# Side-chain replacements in a minibinder against RNase H

RNase H target: MTRATVITDASFCDRTKAAGWAAWVRIDGMAEPIKRYGSFSDAVSTSSEAEKKAALNGIWIAAQYGATEILLQSDCLAVVHLIDGTTKKRAPLDQWHRWCASIGILGLDLKSRHVRGHTSKKDARSHVNRWCDKHANKARMGKA

Starting binder: MKIDAKKLAEEVAKNNDFAKGIDAFFDRFAEVMGVDFENYTDEEYEEAKRFQKEFLEVLKKLQRENWERKYSDN

Folding the sequences together gives this model.
Amino acid sequence: MTRATVITDASFCDRTKAAGWAAWVRIDGMAEPIKRYGSFSDAVSTSSEAEKKAALNGIWIAAQYGATEILLQSDCLAVVHLIDGTTKKRAPLDQWHRWCASIGILGLDLKSRHVRGHTSKKDARSHVNRWCDKHANKARMGKA
Amino acid sequence: MKIDAKKLAEEVAKNNDFAKGIDAFFDRFAEVMGVDFENYTDEEYEEAKRFQKEFLEVLKKLQRENWERKYSDN
């Protein structure tokens, strides 16, 4: 059993549809967090879609490093509700159900927590949230 | 059902975007298996789950390797 804390953010421009994501992943027992960021391979239509995809990338990174219990922290309520309300729909016809089914097949114990995004930079979580915001924006603007 | 989960994972692993990889898997899987995802038999469903688990385990390893190569430099 290995626990991870995952904090993610996405950046999305309604006008251009440009988007980027960032993930900060702390694996219990590792000295340093795993930090990743990038763009999306397919077009993203909404800010909520970008946030959901960013969260999935963070969860997947945690799983790649052996995490089996994952606490995802997101400032996007849609992401929190998606994770909390994960369904076992048998017919995975839309992307959300496909992704949830994939997480379920991996047997991950996934929990989420809503946090305030882009807030104070005076505590450790705010520093991580600012890192994620900065790098998601950097990726959106093609500076990754 | 004889679908090469490892080969499919290798094709998908070129893309480190997890959502894109999963969508590509489902598109490819439906095409190859000819299975109606809205109308599985119980047997088809269980076989699809077993195949998907194998696919995901290989993908997990390969994408970690991709990220580590990308981020191995300072």

Nothing here comes from a binding measurement; the structures and the effects of the replacements are all predictions.

## D17E/A19S/E68D/Y71F

D17E/A19S/E68D/Y71F was predicted to improve binding over the starting design and became the template, the best design so far.

In the binder's loop before helix 2, D17 had hydrogen-bonded to the backbone of target S41. The longer E17 kept that bond, reached the S41 side chain too, and lay against target F40. S19 still touched target W99 but gave up alanine's backbone hydrogen bond to it and the contact with target K53.

On binder helix 3, D68 retained glutamate's interactions with target Y65 and added a salt bridge to target R36. F71, lacking a hydroxyl, lost the hydrogen bond to the backbone of target Y37 but rested against both R36 and Y37. The new polar contacts may have outweighed the lost ones, though no replacement could be credited alone.

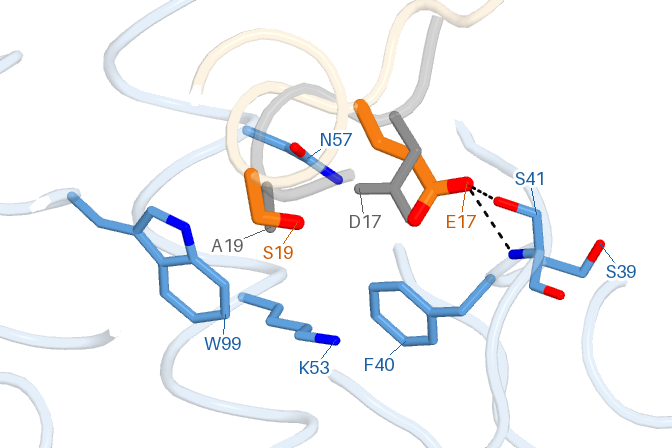
D17E and A19S near target F40, S41, K53 and W99, with old side chains in gray, new ones in orange and target residues in blue. Each close-up shows one of several predicted models, with close polar atoms joined by dashes; a bond that most other predictions lack is treated as absent in the text.

## A5V/E17D/S19A/Y45L

For A5V/E17D/S19A/Y45L, predicted binding was essentially unchanged, and the template stayed.

Binder position 5, in helix 1, had no lasting target contact as either residue. D17 lost the contact with target F40 and the side-chain bond to target S41, while A19 recovered its original contacts. L45, in helix 3, only grazed target R90, where tyrosine had rested. Since restoring positions 17 and 19 cost nothing overall, the earlier gain may have come from D68 or F71, although compensating effects were possible.

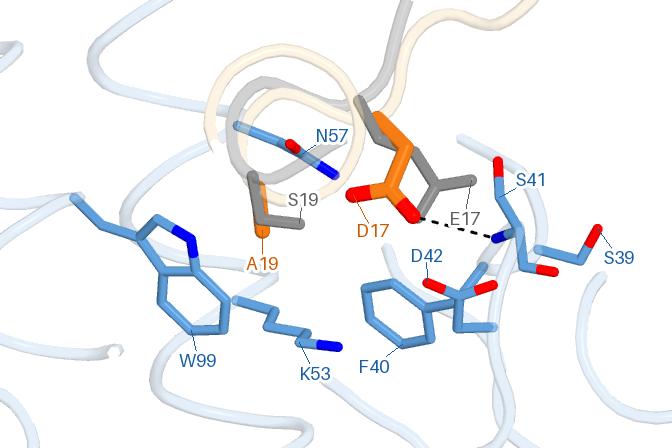
E17D and S19A beside target F40, S41, K53 and W99.

## E17L/D23S/R64D/F71D

E17L/D23S/R64D/F71D brought a large predicted loss against the template.

The mutant could not be placed reliably on the target, so only the old contacts offered clues. Binder E17 had hydrogen-bonded to target S41, which a leucine side chain cannot do. Binder D23, in helix 2, had bonded to target Q95 and W99, perhaps beyond serine's reach. In helix 3, short aspartates replaced R64, which had lain along target Q64 and Y65, and F71, which had covered target R36 and Y37.

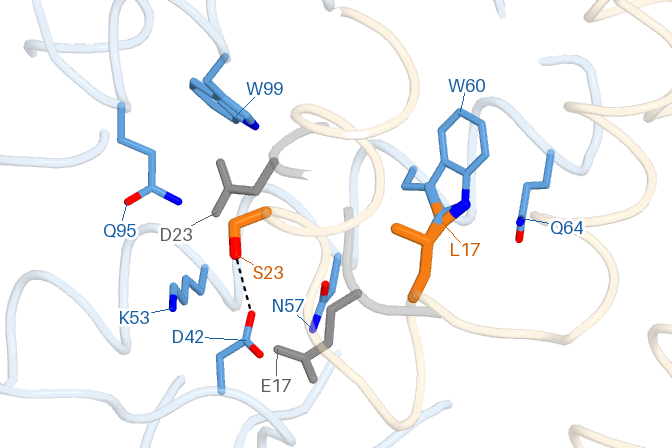
E17L and D23S, with target residues including D42, Q95 and W99.

## I22L/W67Q/D68L

I22L/W67Q/D68L was expected to be a much weaker binder than the template, and its position on the target was uncertain.

Binder I22 had sat against target W99 and S102, where leucine's different branching might fit less well. Binder W67 had spread across target W21, R36 and I61 while hydrogen-bonding to Q64, an area glutamine could hardly cover. Leucine at binder position 68 could not form the salt bridge to target R36. Weakening these neighboring anchors together was a plausible cause.

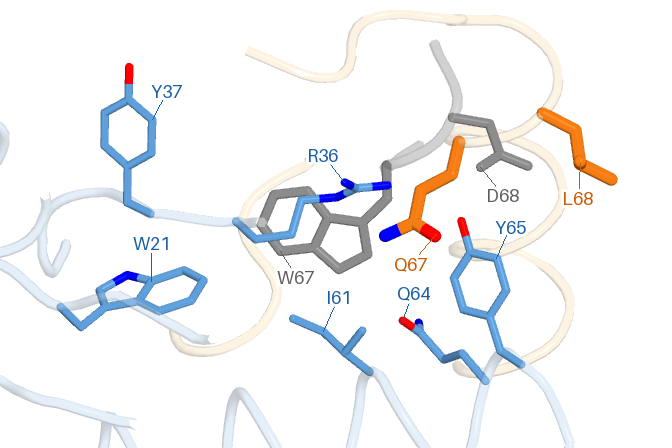
W67Q and D68L with target W21, R36, I61, Q64 and Y65.

## E17K/K49D/R64K

E17K/K49D/R64K was predicted to impair binding severely, leaving the template in place.

No dependable binding mode emerged. Lysine reversed the charge at binder position 17, where glutamate had accepted hydrogen bonds from target S41. Aspartate shortened binder K49, whose aliphatic stem had leaned on target I105 from helix 3. R64K kept the binder's charge there but removed the guanidinium group, a likely donor to the backbone of target Q64.

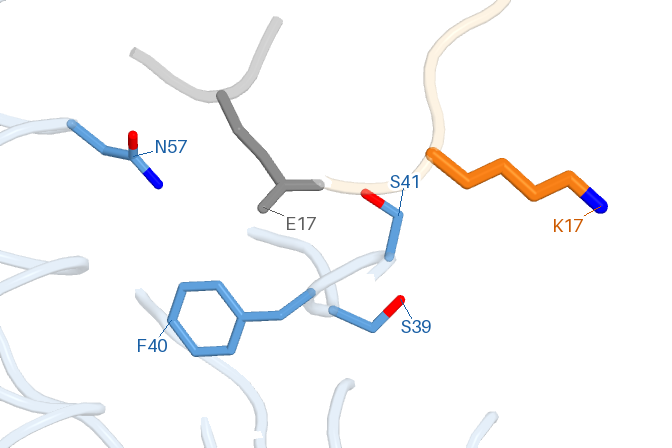
E17K near target F40 and S41, with the mutant superimposed on the template's pose.

## E17A/D23E/K49R

A large predicted loss followed E17A/D23E/K49R, and the mutant was set aside.

Its placement was again doubtful. Alanine removed the binder carboxylate that had engaged target S41. The other replacements preserved charge, but an extra methylene at binder position 23 could have misaligned the bonds to target Q95 and W99, and R49 brought a bulkier tip toward target I105. The old contacts could not show which mattered most.

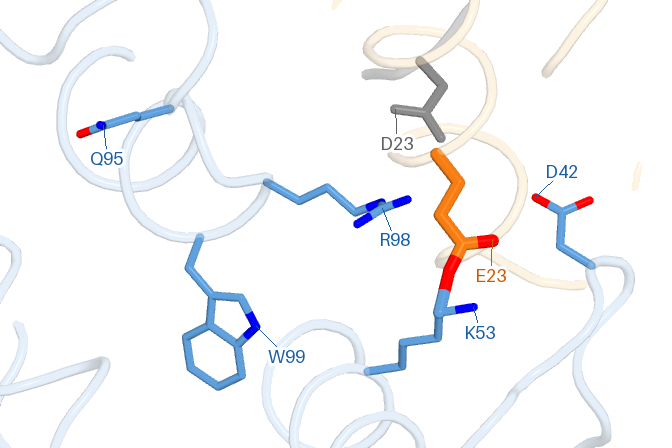
D23E with target Q95, R98 and W99.

## F18H/K20R/L59F

With F18H/K20R/L59F, the binder was expected to be far weaker than the template, and no trustworthy complex was obtained.

Binder F18, at the start of helix 2, had nestled among target L56, W60, S102 and I103. That largely nonpolar pocket probably suited a smaller, polar histidine poorly. Phenylalanine at binder position 59 may also have crowded target W60, which leucine had touched. Binder R20 could in principle have kept lysine's salt bridge to target D42.

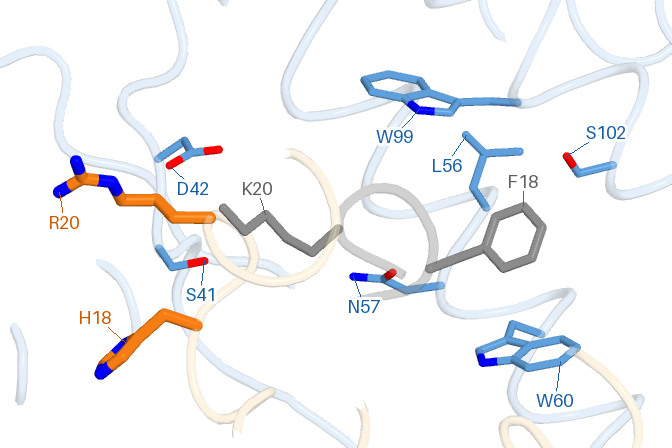
F18H and K20R with target D42, L56, W60 and S102, the mutant overlaid on the template's pose.

## S19E/Q52L/K60M/Q63T

S19E/Q52L/K60M/Q63T was predicted to impair binding greatly and was not kept.

Without a reliable pose, any explanation rested on the template. Binder E19 introduced a charge beside target W99. Along binder helix 3, L52 could not reproduce glutamine's hydrogen bond to target S102, and T63 was probably too short for the bonds to target W60 and Q64. Binder M60 offered a similar stem to the lysine that had lain over target W60, A63 and Q64, but no charge.

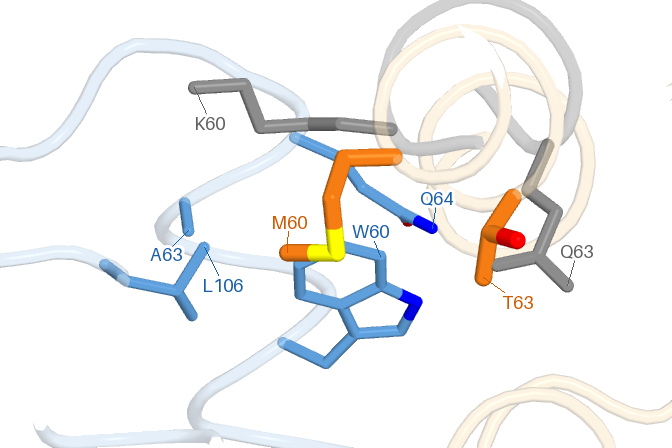
K60M and Q63T near target W60, A63 and Q64, with the mutant placed in the template's pose.

## D23Q/Y45F/K60I/W67Y

D23Q/Y45F/K60I/W67Y gave a steep predicted loss relative to the template, with no convincing arrangement on the target.

Binder Q23 was longer than aspartate and uncharged, which may have disturbed the bonds to target Q95 and W99. Binder F45 dropped a hydroxyl near target R90, and I60 put a branched side chain where flexible lysine had followed target W60. Binder Y67 stayed aromatic, but might not have spanned target W21, R36 and I61 as the indole had.

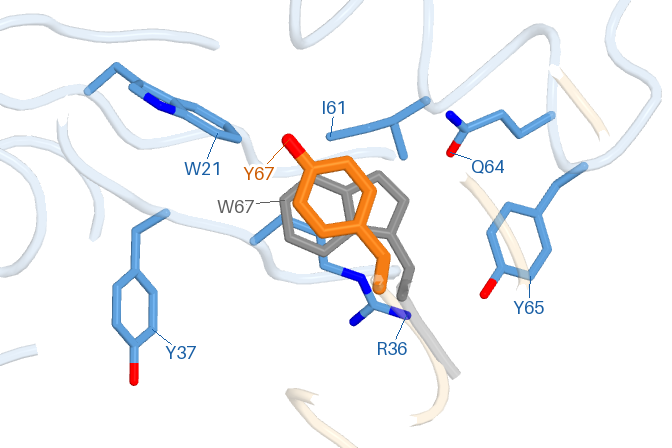
W67Y with target W21, R36, I61 and Q64.

## S19G/Y45L/Q63S/W67S

S19G/Y45L/Q63S/W67S was expected to be a weaker binder, so the template remained.

The binder shifted on the target. Its G19 and L45 made no persistent contacts, whereas their predecessors had touched target W99 and R90. Binder S63 lost the bond to target W60 and engaged Q64 and Y65, while binder S67 reached only target Y65. Binder N15 left target S41 and bonded through its own backbone to target W60 and Q64. Smaller side chains apparently allowed the binder to slide into a less favorable position.

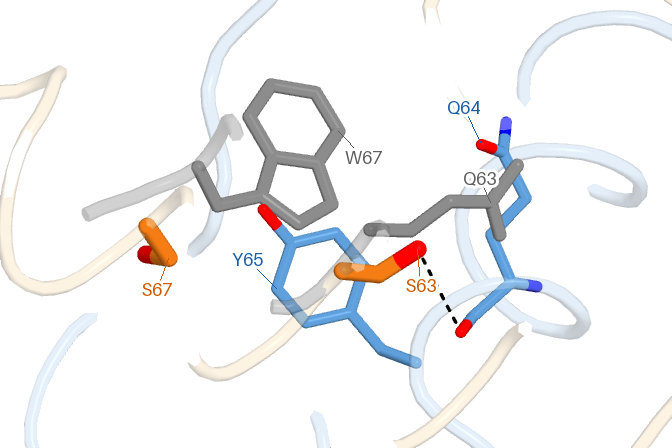
Q63S and W67S beside target Q64 and Y65, with the template overlaid on the mutant's pose.

## F26Y/Q52N/N74Q

F26Y/Q52N/N74Q was predicted to improve binding substantially, and all three replacements went into the new template.

On binder helix 2, Y26 kept phenylalanine's contact with target R98 and also reached target L93. Binder N52, though shorter than glutamine, preserved the hydrogen bond to target S102 and the contact with I105. The binder's terminal Q74 merely brushed target Y37, where asparagine had made no steady contact.

Nearby, binder F37 gained a backbone-to-backbone hydrogen bond with target L93, binder I22 met target R98, and binder D23 settled against target Q95. Binder D42 lost its salt bridge to target R90. A closer fit around the target's L93 loop could explain the gain, but Y26 was never tested alone.

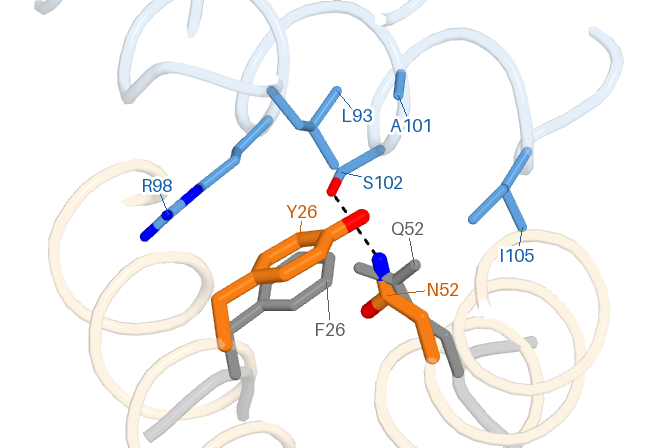
F26Y and Q52N with target L93, R98, S102 and I105.

## I22L/D23T/K49R/L59V

Against the new template, I22L/D23T/K49R/L59V produced a large predicted loss.

Binder L22 still touched target W99 and S102 but no longer R98, and binder T23 bonded to target Q95 but not W99. Binder R49 and V59 retained their contacts with target I105 and W60, respectively. Elsewhere, binder Y26 left target L93 and bonded to S102, and binder E17 came close to the like-charged target D42. Small changes in shape seemed to have unseated helix 2.

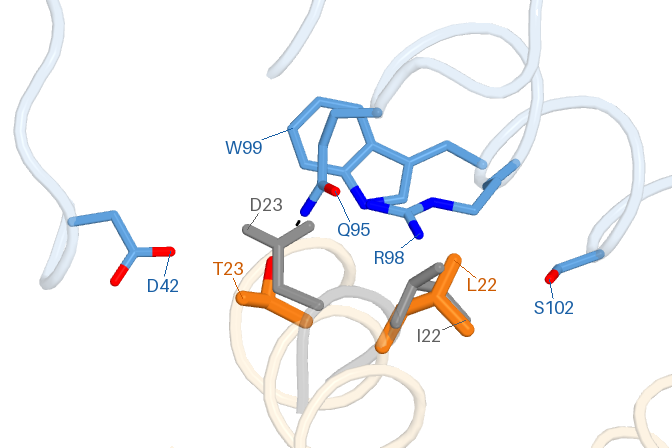
I22L and D23T with target Q95, R98, W99 and S102.

## F37M/E38S/R64K/F71I

F37M/E38S/R64K/F71I was expected to bind far more weakly than the template.

In the binder loop between helices 2 and 3, F37 had held target L93 and E38 had touched target P92; neither replacement kept a steady contact. The lost backbone bond at position 37 suggested that the phenyl ring had helped position the loop. Binder K64 stayed against target Q64 and Y65 without arginine's hydrogen bond, and binder I71 lost target Y37 and scarcely reached R36.

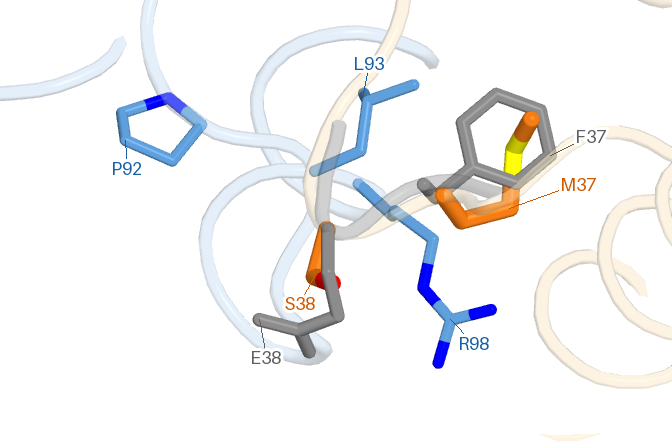
F37M and E38S near target P92, L93 and R98.

## E17D/E38D/Y45L/K60M

E17D/E38D/Y45L/K60M was predicted to impair binding sharply and was dropped.

The binder adopted a different pose. Its D17 lost target F40 and S41, and its D38 left target P92 for a glancing contact with R98. Binder position 45 moved from target L93 to I105, and position 60 from target W60, A63 and Q64 to Y65 and G66. E17D and Y45L had been tolerated together earlier, which cast suspicion on E38D or K60M, although the template had changed since.

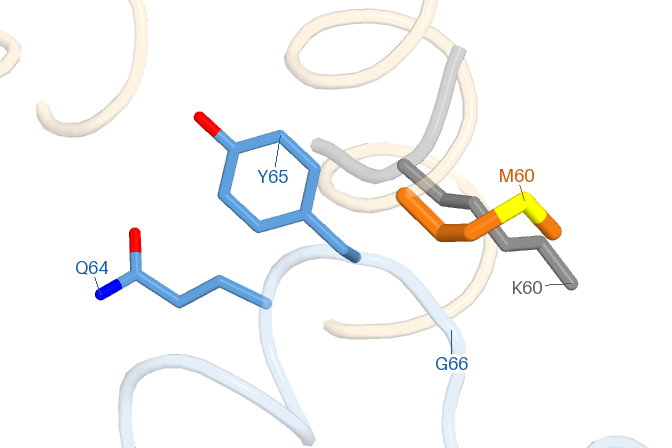
K60M beside target Q64, Y65 and G66, with the template superimposed on the mutant's pose.

## S19E/K60M/W67E

The predicted loss for S19E/K60M/W67E was large, and the template was retained.

Binder E19 touched target W99 but lost K53, despite their opposite charges. Binder M60 left target W60 and A63 and only skimmed Q64. Binder E67 formed a salt bridge with target R36 but surrendered tryptophan's contacts with target W21, I61 and Q64. The ion pair apparently could not make up for the lost packing.

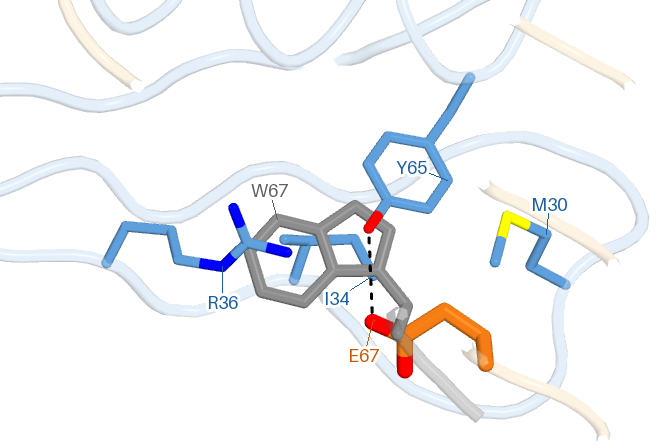
W67E with target R36 and Y65, the template overlaid on the mutant's pose.

## Y45R/L56M/Q63R/R64E

Y45R/L56M/Q63R/R64E was expected to be a much weaker binder than the template, with no credible pose.

Binder R45 put a charge where tyrosine had covered target L93. Binder L56 had fitted among target W60, S102, I105 and L106, possibly better than flexible methionine could. Binder R63 may have been too long to keep the bonds to target W60 and Q64, and a glutamate at binder position 64 could not donate arginine's hydrogen bond to the target Q64 backbone.

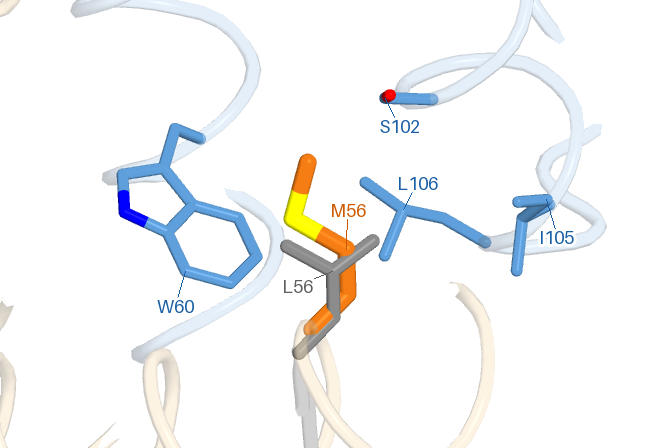
L56M among target W60, S102, I105 and L106, with the mutant set onto the template's pose.

## The resulting binder and what the target favors

The best design carried D17E/A19S/F26Y/Q52N/E68D/Y71F/N74Q. It had a confidently modelled interface and was predicted to bind far more strongly than the starting design.

Final sequence: MKIDAKKLAEEVAKNNEFSKGIDAFYDRFAEVMGVDFENYTDEEYEEAKRFNKEFLEVLKKLQRENWDRKFSDQ

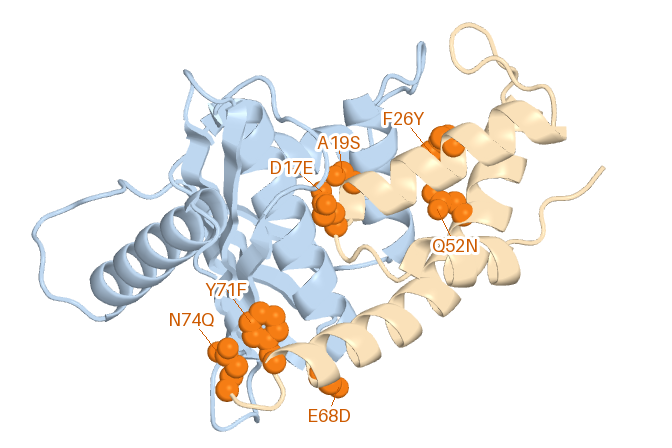
The final complex, with the target in pale blue, the binder in pale orange and side chains that differ from the start as orange spheres.

Every mutant combined several replacements, so the preferences at single positions remained inferences.

The predictions favored a nonpolar center, with binder F18, I22, L56 and L59 covering the target helices around W60, W99 and S102. They also favored aromatic rings on either side: binder Y26, F37 and Y45 around target L93, and binder W67 and F71 on the target strands near R36.

Polar positions appeared to need the right reach. The favored set was an acid at binder 17 for target S41, aspartate at 23 for target Q95 and W99, and asparagine or glutamine at 52 for target S102. Further along helix 3, it was lysine at 60 and glutamine at 63 for target W60, arginine at 64 for the target Q64 backbone, and aspartate at 68 for target R36. Alanine and serine both served at binder 19.

The predictions argued against shrinking the aromatic anchors, putting polar groups into the nonpolar center, and reversing charges at binder 17, 49 or 64. Even mild replacements such as I22L, D23E and R64K appeared only in mutants with large predicted losses, so matching chemistry without matching shape was no safeguard.